The target is a DUF1749-domain-containing protein from the fungal group Pleosporineae, and the sequence shown may be just one of its domains. Its site combines the edge of a strand with largely hydrophobic surfaces on either side, bordered by polar residues.

Target sequence: MAHPGTAHKYSEKLIAFEHAGTHSSNNKDTPNTLLWIGGLGDGLLTVQYPSTIAQSLSPNWAIAEVLLSSSYKGWGTSSLAKDARELAQCVEYFRNLRPRKMIVLMGHSTGCQDIMEYLVGAGHDTRPLINAAILQGGVSDREAWTFLLDSEEEKQSCAAVLAEAERLIASGKSLEVVPRTNNIVQKELGAPISAYRTHSLLAKDGDDDYFSTDLEDATLRPRIRLCMGARINGRY

We start from this 83-residue minibinder: MRIRLFIALVDLYPPSARRSGRSSRTLSREALRALLSALERVEGNDDDDELPIFVDGEDDSVARQVARIFRLLGRPVEVRYVS

Backbone model:
């Protein structure tokens, strides 16, 4: 089925796809915008309910699905920090080029971590302000593997993947893809994954690790502040 | 832009459905109503003054972690759970 809407080119290579609302005309008079961010493996139109939301919104609101460089199979070689920078470009677009009165970010599943990074990650104080954030079905990436890993062999395989990622990082090869052989993360999700992103998703206090229940205040407080400094200084 | 409001529609589906992403690809009528209600609240809040971060939704581990993280950043947080 075709989905009527407007493609907004918010950066050189990325769009936000704004669904047509309850009117079939144009969305140029819509004062508020909900920006929807999919989870790992998602991209434009991979999740059905954004089109359902578009049909239920009042005429004062539109919903747009945000394409990120990490969309589809790009997530494994990207980072939350990069996603937050791209989202900032998208928000700037809807503040300055196609002005909207209110901007709300909505995260789906692991897209919720992108929102946390936007709001509290390194550089958050320089990003455009938003009016609200909505989290749908948020999960800890690290804790979610407990639903996937049933056996000691699978748990040991996951630990070995993390150890290999840590070895690659320690040798200055954080952006290298972890070999696919016996990589349960790549086997389960079907995308190449860098040593950096492996650590980010699987390690305690990895950059993706916002929602795990075993994080303590003493470990969270310096990580939030440290992540700001490390990202500014640690880019390749 | 001026005001940050955090609204968590944390989970209206079983945890196993959440894990795959595919089973969370539909939105229940209850979640849709909660979303629409949240957007009305945003519309009614056009004040430039900083408001507390509202954590609204079901009381689960994600909602608690969101509130916790913003408290660590020194932001006022008001917690509301769907009853």
């Amino acid at each position: 089925m075709a989905h009527p809407g407007t493609a907004h080119k918010y950066s050189e290579k990325l769009i936000a796809f704004e669904h047509a609302g309850t009117h079939s005309s144009n969305n140029k008079d819509t004062p508020n915008t909900l920006l929807w961010i999919g989870g790992l493996g998602d991209g434009l139109l991979t999740v059905q309910y954004p089109s359902t939301i578009a049909q239920s919104l009042s005429p004062n609101w539109a919903i747009a699905e945000v394409l990120l460089s990490s969309s589809y199979k790009g997530w494994g070689t990207s980072s939350l920090a990069k996603d937050a920078r791209e989202l900032a470009q998208c928000v700037e677009y809807f503040r300055n080029l196609r002005p909207r009165k209110m901007i709300v970010l909505m995260g789906h599943s692991t897209g919720c971590q992108d929102i946390m990074e936007y709001l509290v990650g390194a550089g958050h104080d320089t990003r455009p302000l938003i009016n609200a954030a909505i989290l749908q079905g948020g999960v800890s990436d690290r804790e979610a593997w407990t639903f996937l890993l049933d056996s000691e062999e699978e748990k040991q395989s996951c630990a070995a993947v993390l150890a290999e990622a840590e070895r690659l990082i320690a040798s200055g090869k954080s952006l290298e893809v972890v070999p696919r052989t016996n990589n349960i993360v790549q086997k389960e999700l079907g995308a190449p994954i860098s040593a950096y992103r492996t650590h980010s998703l699987l390690a305690k206090d990895g950059d993706d690790d916002y929602f795990s229940t075993d994080l303590e205040d003493a470990t969270l407080r310096p990580r939030i502040r440290l992540c700001m400094g490390a990202r500014i200084n640690g880019r390749y | 832009m001026r005001i940050r409001l955090f609204i968590a529609l944390v989970d209206l589906y079983p945890p196993s459905a959440r894990r795959s992403g595919r089973s969370s690809r539909t939105l229940s009528r209850e979640a849709l109503r909660a979303l629409l209600s949240a957007l009305e609240r945003v519309e009614g809040n056009d004040d430039d003054d900083e408001l507390p971060i509202f954590v609204d939704g079901e009381d689960d581990s994600v909602a608690r972690q969101v509130a916790r993280i913003f408290r660590l950043l020194g932001r006022p947080v008001e917690v509301r759970y769907v009853s």

Every structure and every effect on binding described here is computed, and none is measured. Changes are always made in the binder, and each variant is built on the running best and compared with it.

The first changes are F6M, V10I and G21R. The predicted effect on the binder's hold on the target is a tighter one. In the binder's first strand, F6 only grazes target A133, whereas M6 forms a backbone hydrogen bond with it. I10 keeps valine's backbone bond to target G137, adds one to L135, and lays its larger side chain against I134 and Q136. Loop position 21 has no steady partner before or after. The binder also settles differently, extending its second helix's contacts to target I224, H124 and L226. Better strand pairing is a plausible cause, though no single change can take the credit. All three carry forward into the running best.

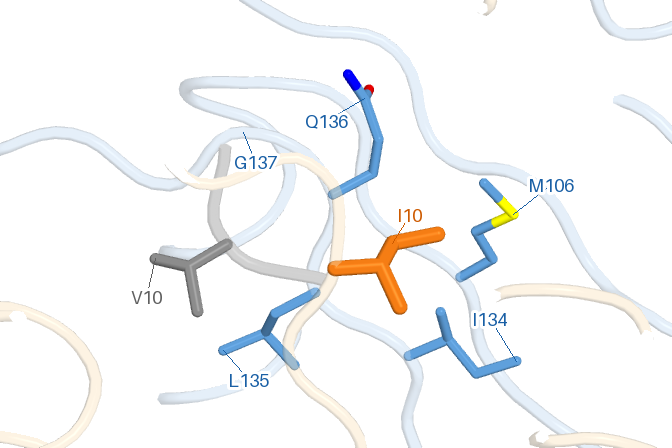
V10I beside target I134, L135, Q136 and G137, with the old side chain gray, the new one orange and the target's residues blue. Here and below, any dashes link polar atoms that lie close in one sampled model; a bond that most other predictions lack is treated as absent in the text.

The D11S, S24H and I69Y variant looks, honestly, like a step backward in predicted binding. D11, just past the binder's strand, hydrogen-bonds to target Q136, and the shorter serine loses that link. Loop residue H24 gains backbone bonds to target H108 and Q136. In the second helix, Y69 keeps isoleucine's partners and adds target L220, but binder L73 loses target H124 and L226. The bulky ring may displace its neighbor.

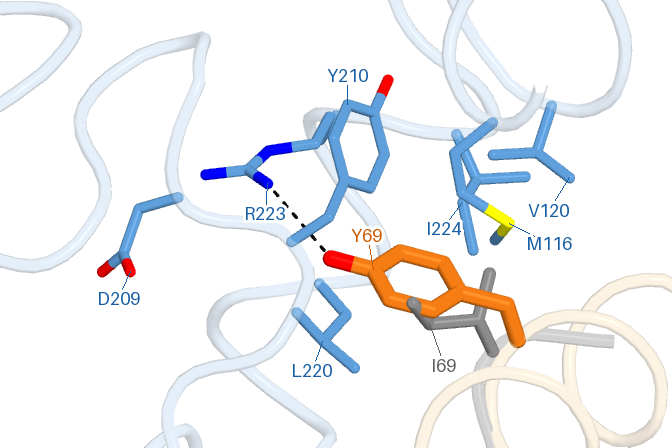
I69Y among target M116, V120, Y210, L220 and I224.

Next we evaluate L32E with E43D, which is predicted to hurt binding. Both sit in the first helix. L32 rests against target S56, and glutamate turns this into a hydrogen bond. E43 hydrogen-bonds to target N32, N60 and W61; aspartate, one carbon shorter, loses the bond to W61 but gains a salt bridge to K101. The new polar contacts may not repay the loss of leucine's hydrophobic surface and glutamate's reach.

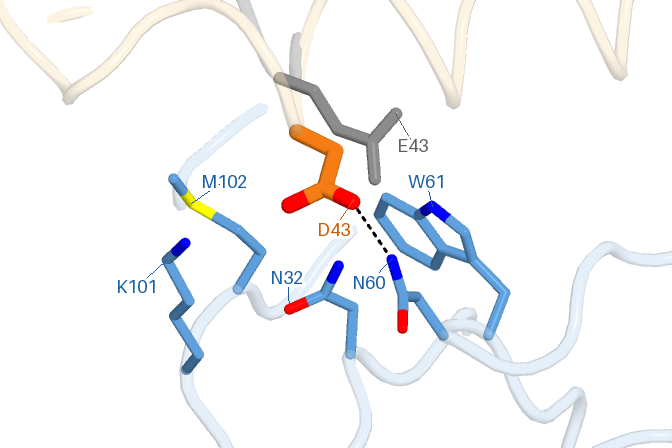
E43D near target N32, N60, W61 and K101.

For I3S, S61T and Q65R, the predicted binding outlook is neutral. Near the binder's N-terminus, serine gives up isoleucine's contacts with target L129 and N131. In the second helix, position 61 only brushes target T213 either way. R65 retains glutamine's contact with target F211 and reaches the backbone of S212, T213 and L215, while binder L73 again loses target H124 and L226. Gains and losses may cancel, and the running best stays.

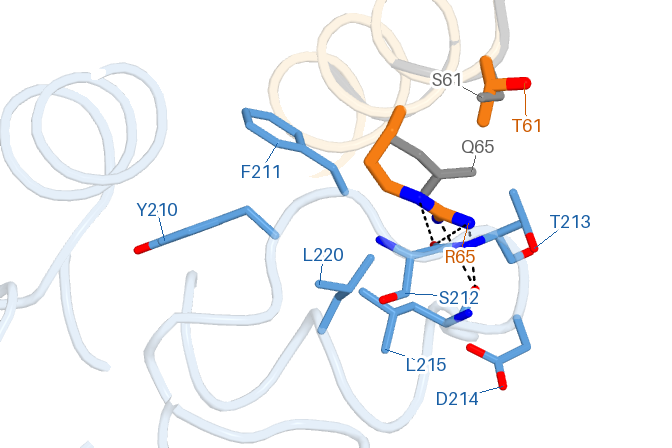
Q65R and S61T along the target stretch from Y210 to L215.

With D11F and E43R, the modelled complex seems much more loosely bound. Phenylalanine cannot make D11's hydrogen bond to target Q136. Arginine reverses the charge at position 43 and loses target N32, N60 and W61, leaving a backbone bond to target N131 as the binder moves. Removing both polar attachments together probably explains the size of the loss.

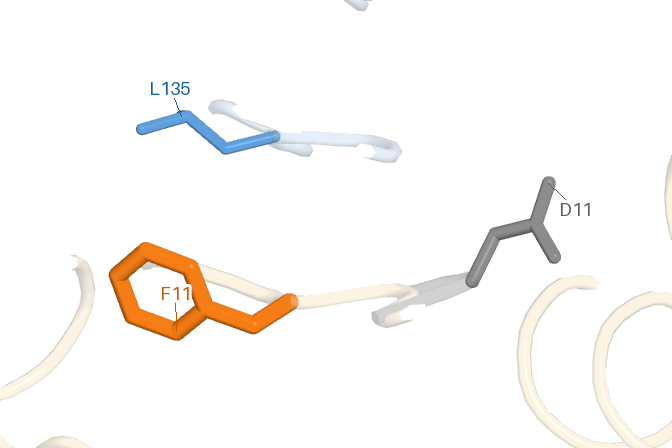
D11F near target L135, with the old binder laid onto the new pose.

Now take S24R, L39E and E43V. The expected hold on the target is far looser. In the first helix, L39 and E43 both lie against target W61. Glutamate at 39 puts a charge where a hydrophobic side chain meets that ring, and valine at 43 cannot supply glutamate's hydrogen bonds. Neither keeps its old partners, R24 finds no steady one, and the binder adopts a different placement altogether.

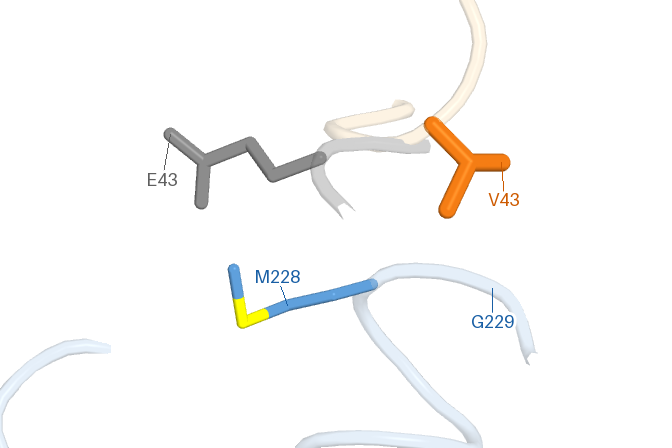
E43V with target M228 and G229, the old binder laid onto the new pose.

The D11M and L27N variant looks like a step backward in the prediction. M11 exchanges the bond to target Q136 for a backbone bond to S109. Loop residue L27 lies against target Y49, I53 and Q136, and polar asparagine keeps none of them, suggesting that this spot prefers a hydrophobic group. The binder shifts and finds new contacts, but its R25 loses a salt bridge to target D42.

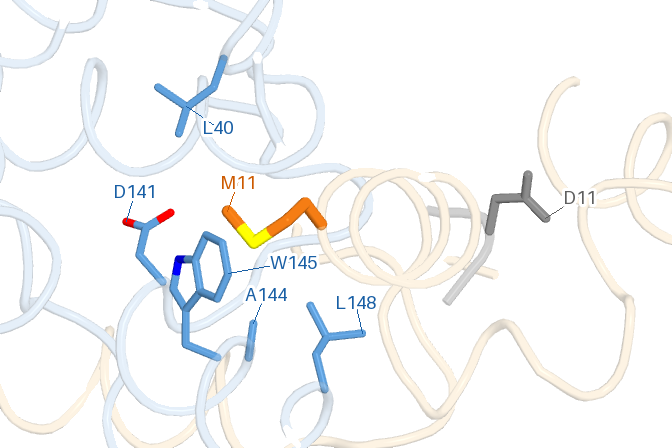
D11M near target D141, A144, W145 and L148, with the old binder laid onto the new pose.

When L9H, R22Q and E43Y are evaluated, computed binding suffers badly. Strand residue L9 has only a faint contact with target L135, and histidine has no steady one. Loop position 22 stays clear of the target. Tyrosine at 43 merely skims target N32, N60 and W61, and the binder moves. Once more, a loss accompanies removal of the glutamate, whose carboxylate seems suited to those hydrogen-bond donors.

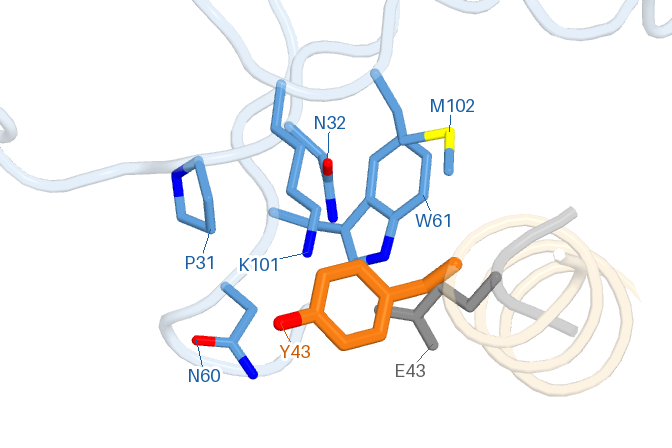
E43Y near target N32, N60, W61, K101 and M102.

For L32F and V62L, the computed outlook for binding is positive. F32 keeps leucine's contact with target S56 and also reaches I53. In the second helix, L62 meets target G138 and F211, as valine does. Binder L5 and R75 also gain target Y236. Larger hydrophobic side chains probably cover these surfaces more fully, though we cannot separate their contributions. Both changes join the running best.

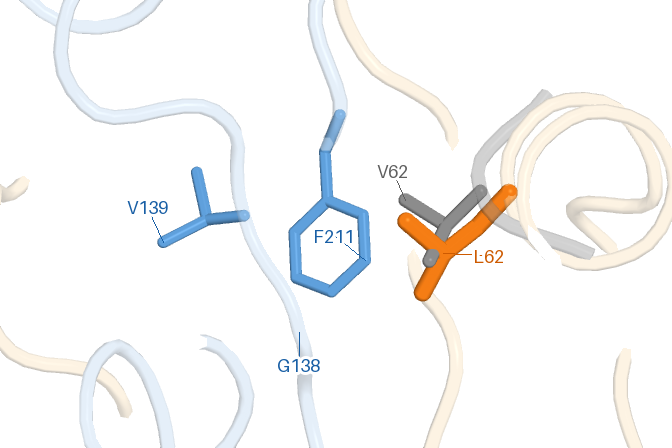
V62L beside target G138, V139 and F211.

With L9A and S16E, the predicted complex seems far more loosely bound. Alanine loses L9's faint contact with target L135, and loop position 16 has no steady partner either way. Farther along the chain, binder I3 loses target N131, and binder L5 loses target I130 and A132. The changed residues' own contacts do not explain so large an effect; L9 may help hold the strand in place.

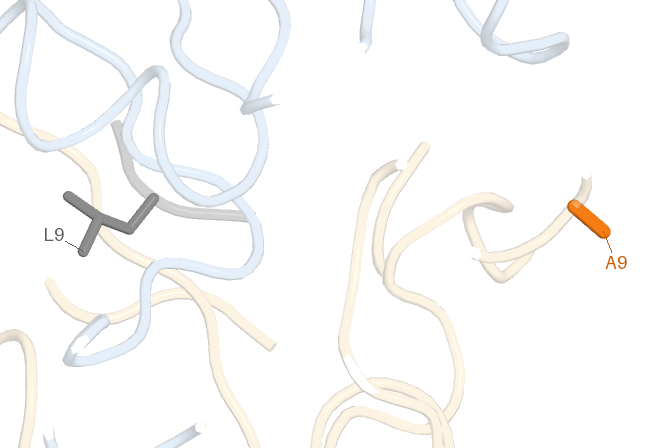
L9A, with the old binder laid onto the new pose and no target residue close enough to draw.

The changes S16E, A17S and S24A give a looser predicted hold. All are in the long loop, where the only contact at stake is S24's glancing one with target H108. Elsewhere, binder L35 loses target M106. The contacts offer little explanation. Since S16E recurs here with a smaller loss, L9A may account for part of the previous result.

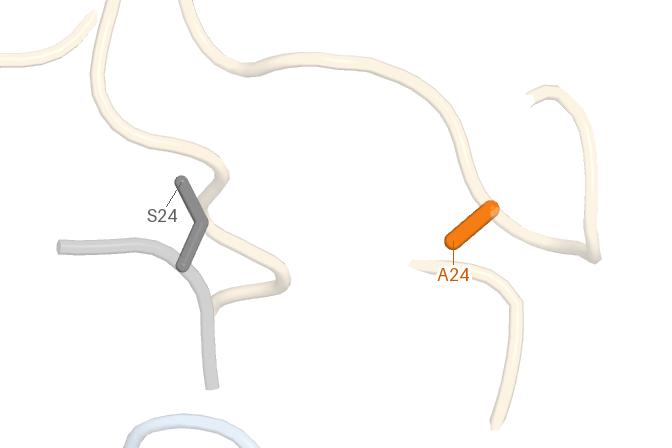
S24A, with the old binder laid onto the new pose and no target residue near enough to show.

The R25K and I69V variant honestly looks like a wash in modelled binding. Loop residue R25 forms a salt bridge with target D42 and contacts T46 and V47; lysine instead makes backbone bonds with target Q48 and Y49. V69 loses target Y210 but keeps M116, V120 and I224, so a slightly smaller branched side chain appears adequate. Neither change is kept.

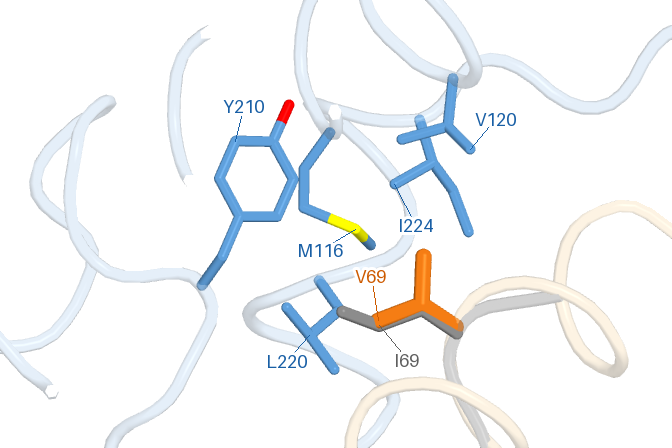
I69V among target M116, V120, Y210 and I224.

We then evaluate S24D and F70L, which are expected to hurt binding severely. D24 makes only glancing contacts, much like serine. In the second helix, F70 lies against target L119 and V120, whereas leucine scarcely reaches V120. Binder I3, L5 and L73 lose contacts too. The ring's size may matter here, although the added loop charge could share the blame.

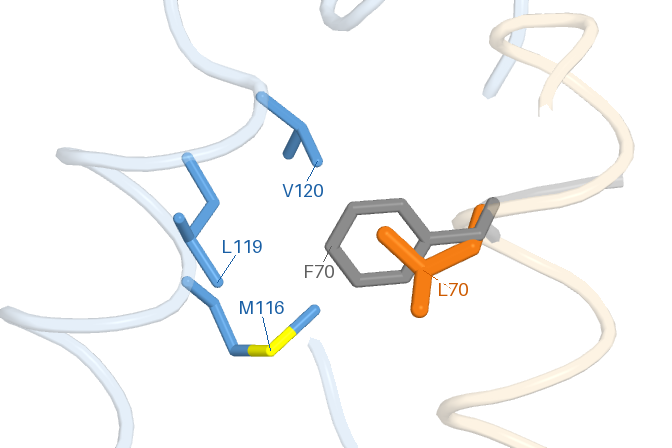
F70L beside target M116, L119 and V120.

For R19F, L35D and A38F, the predicted outlook is strongly negative. No reliable placement emerges, so we can reason only from the old contacts. Loop residue R19 just brushes target L148. In the first helix, L35 nestles against target I53, M106 and I134, and A38 also meets I134. Aspartate would bury a charge among these hydrophobic groups, and phenylalanine at 38 may not fit.

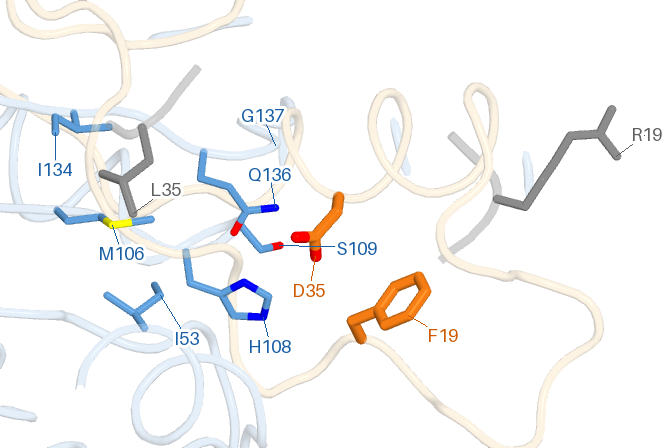
L35D and R19F laid onto the earlier design's pose, with target I53, M106, H108 and I134.

With I10S and R25F, the modelled complex seems just as tightly bound. S10 loses isoleucine's packing and backbone bonds along the target strand. F25 gives up the salt bridge to target D42 and rests against V47 and H108. The binder shifts, bringing its L51 against target L119, I130 and A132, which may compensate. Neither I10 nor R25 appears indispensable, but the running best is unchanged.

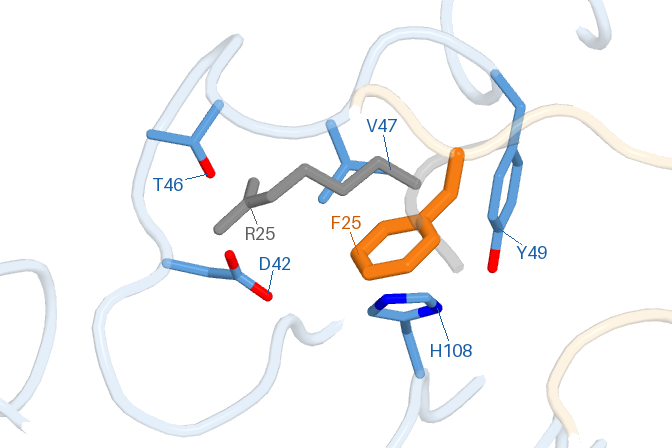
R25F near target D42, T46, V47 and H108.

Next come R18P, I69A and R75E, and the computed hold is much looser. Again the binder has no dependable placement. In the running best, loop residues R18 and R75 touch target V139 and Y236 respectively. Proline restricts the backbone, glutamate reverses a charge, and alanine removes most of the surface that I69 offers target M116, V120, Y210 and I224. Any of these could contribute.

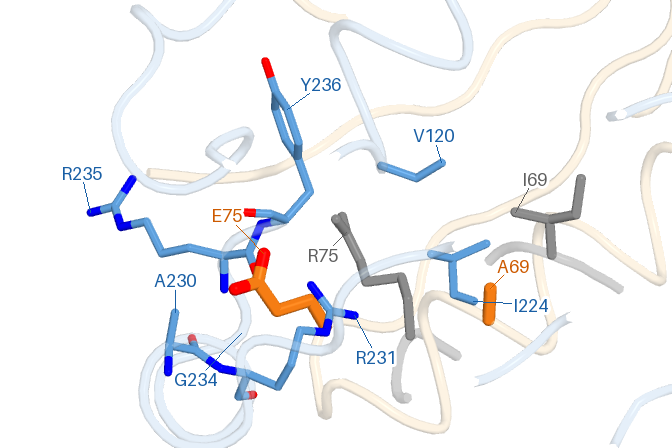
I69A and R75E laid onto the earlier design's pose, with target V120, I224, R235 and Y236.

The L62A, I69R and L73G variant looks like a step backward for predicted binding. All three lie in the second helix. A62 loses target G138 and F211. R69 keeps target M116 and Y210 and bonds to the backbone of D209, but loses V120 and I224. G73 gives up target V120 and L226 and hardly reaches H124. The binder shifts, probably because this helix has shed so much hydrophobic surface.

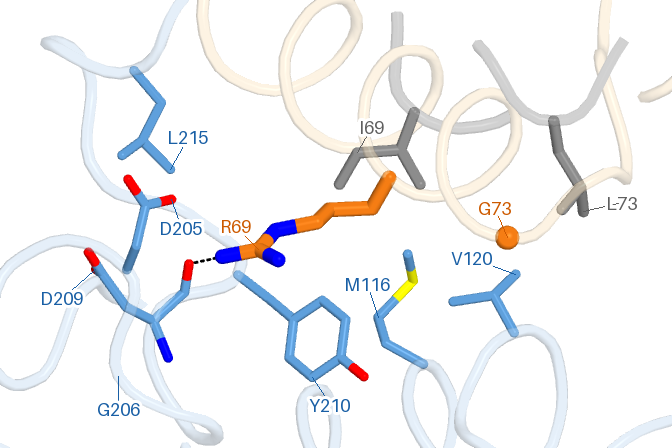
I69R and L73G near target M116, V120, D209 and Y210.

Evaluating L62V with L72A, we find that the pair neither helps nor hurts predicted binding. V62 keeps target F211 but loses G138. In the same helix, L72 contacts target D217, L220 and I224, while alanine only grazes I224. These contacts seem expendable, so L32F may be the more useful part of the earlier gain, though neither variant isolates it. The running best stays.

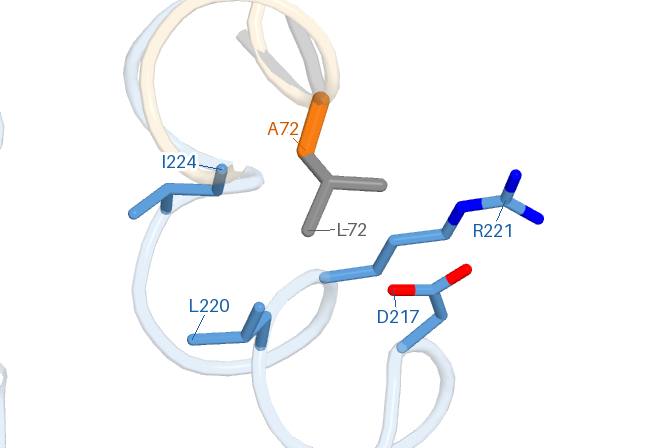
L72A near target D217, L220, R221 and I224.

The best design overall carries F6M, V10I, G21R, L32F and V62L. It is predicted to bind better than the start, with a confidently modelled interface.

Final sequence: MRIRLMIALIDLYPPSARRSRRSSRTLSREAFRALLSALERVEGNDDDDELPIFVDGEDDSLARQVARIFRLLGRPVEVRYVS

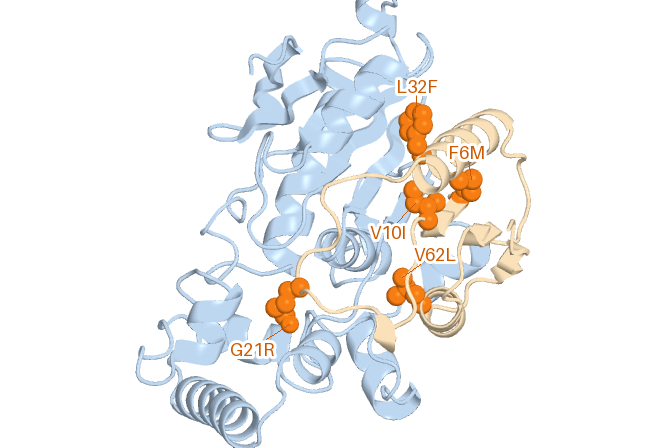
The whole final complex, with the target pale blue, the binder pale orange and the side chains that differ from the start as orange spheres.

What does this target want? Remembering that the changes always come in groups, the predictions favor a strand paired with target N131 to G137 through binder positions 6, 8 and 10, with a helix on either side. On one side, they favor hydrophobic L27, F32, L35 and L39 against target Y49, I53, M106, I134 and W61, with a small residue at 38. On the other, they favor leucine or valine at 62, isoleucine or valine at 69, phenylalanine at 70 and leucine at 73, covering target F211, M116, L119 and V120.

The favored polar attachments are binder E43, facing target N32 and W61, and binder D11, facing target Q136; every variant replacing either fares worse. Binder positions 25, 65 and 72 appear more forgiving. The predictions argue against charges on the hydrophobic faces and against stripping several side chains from the second helix. They also counsel care with binder L9 and S24, which hardly contact the target yet are replaced only in variants with weaker predicted binding.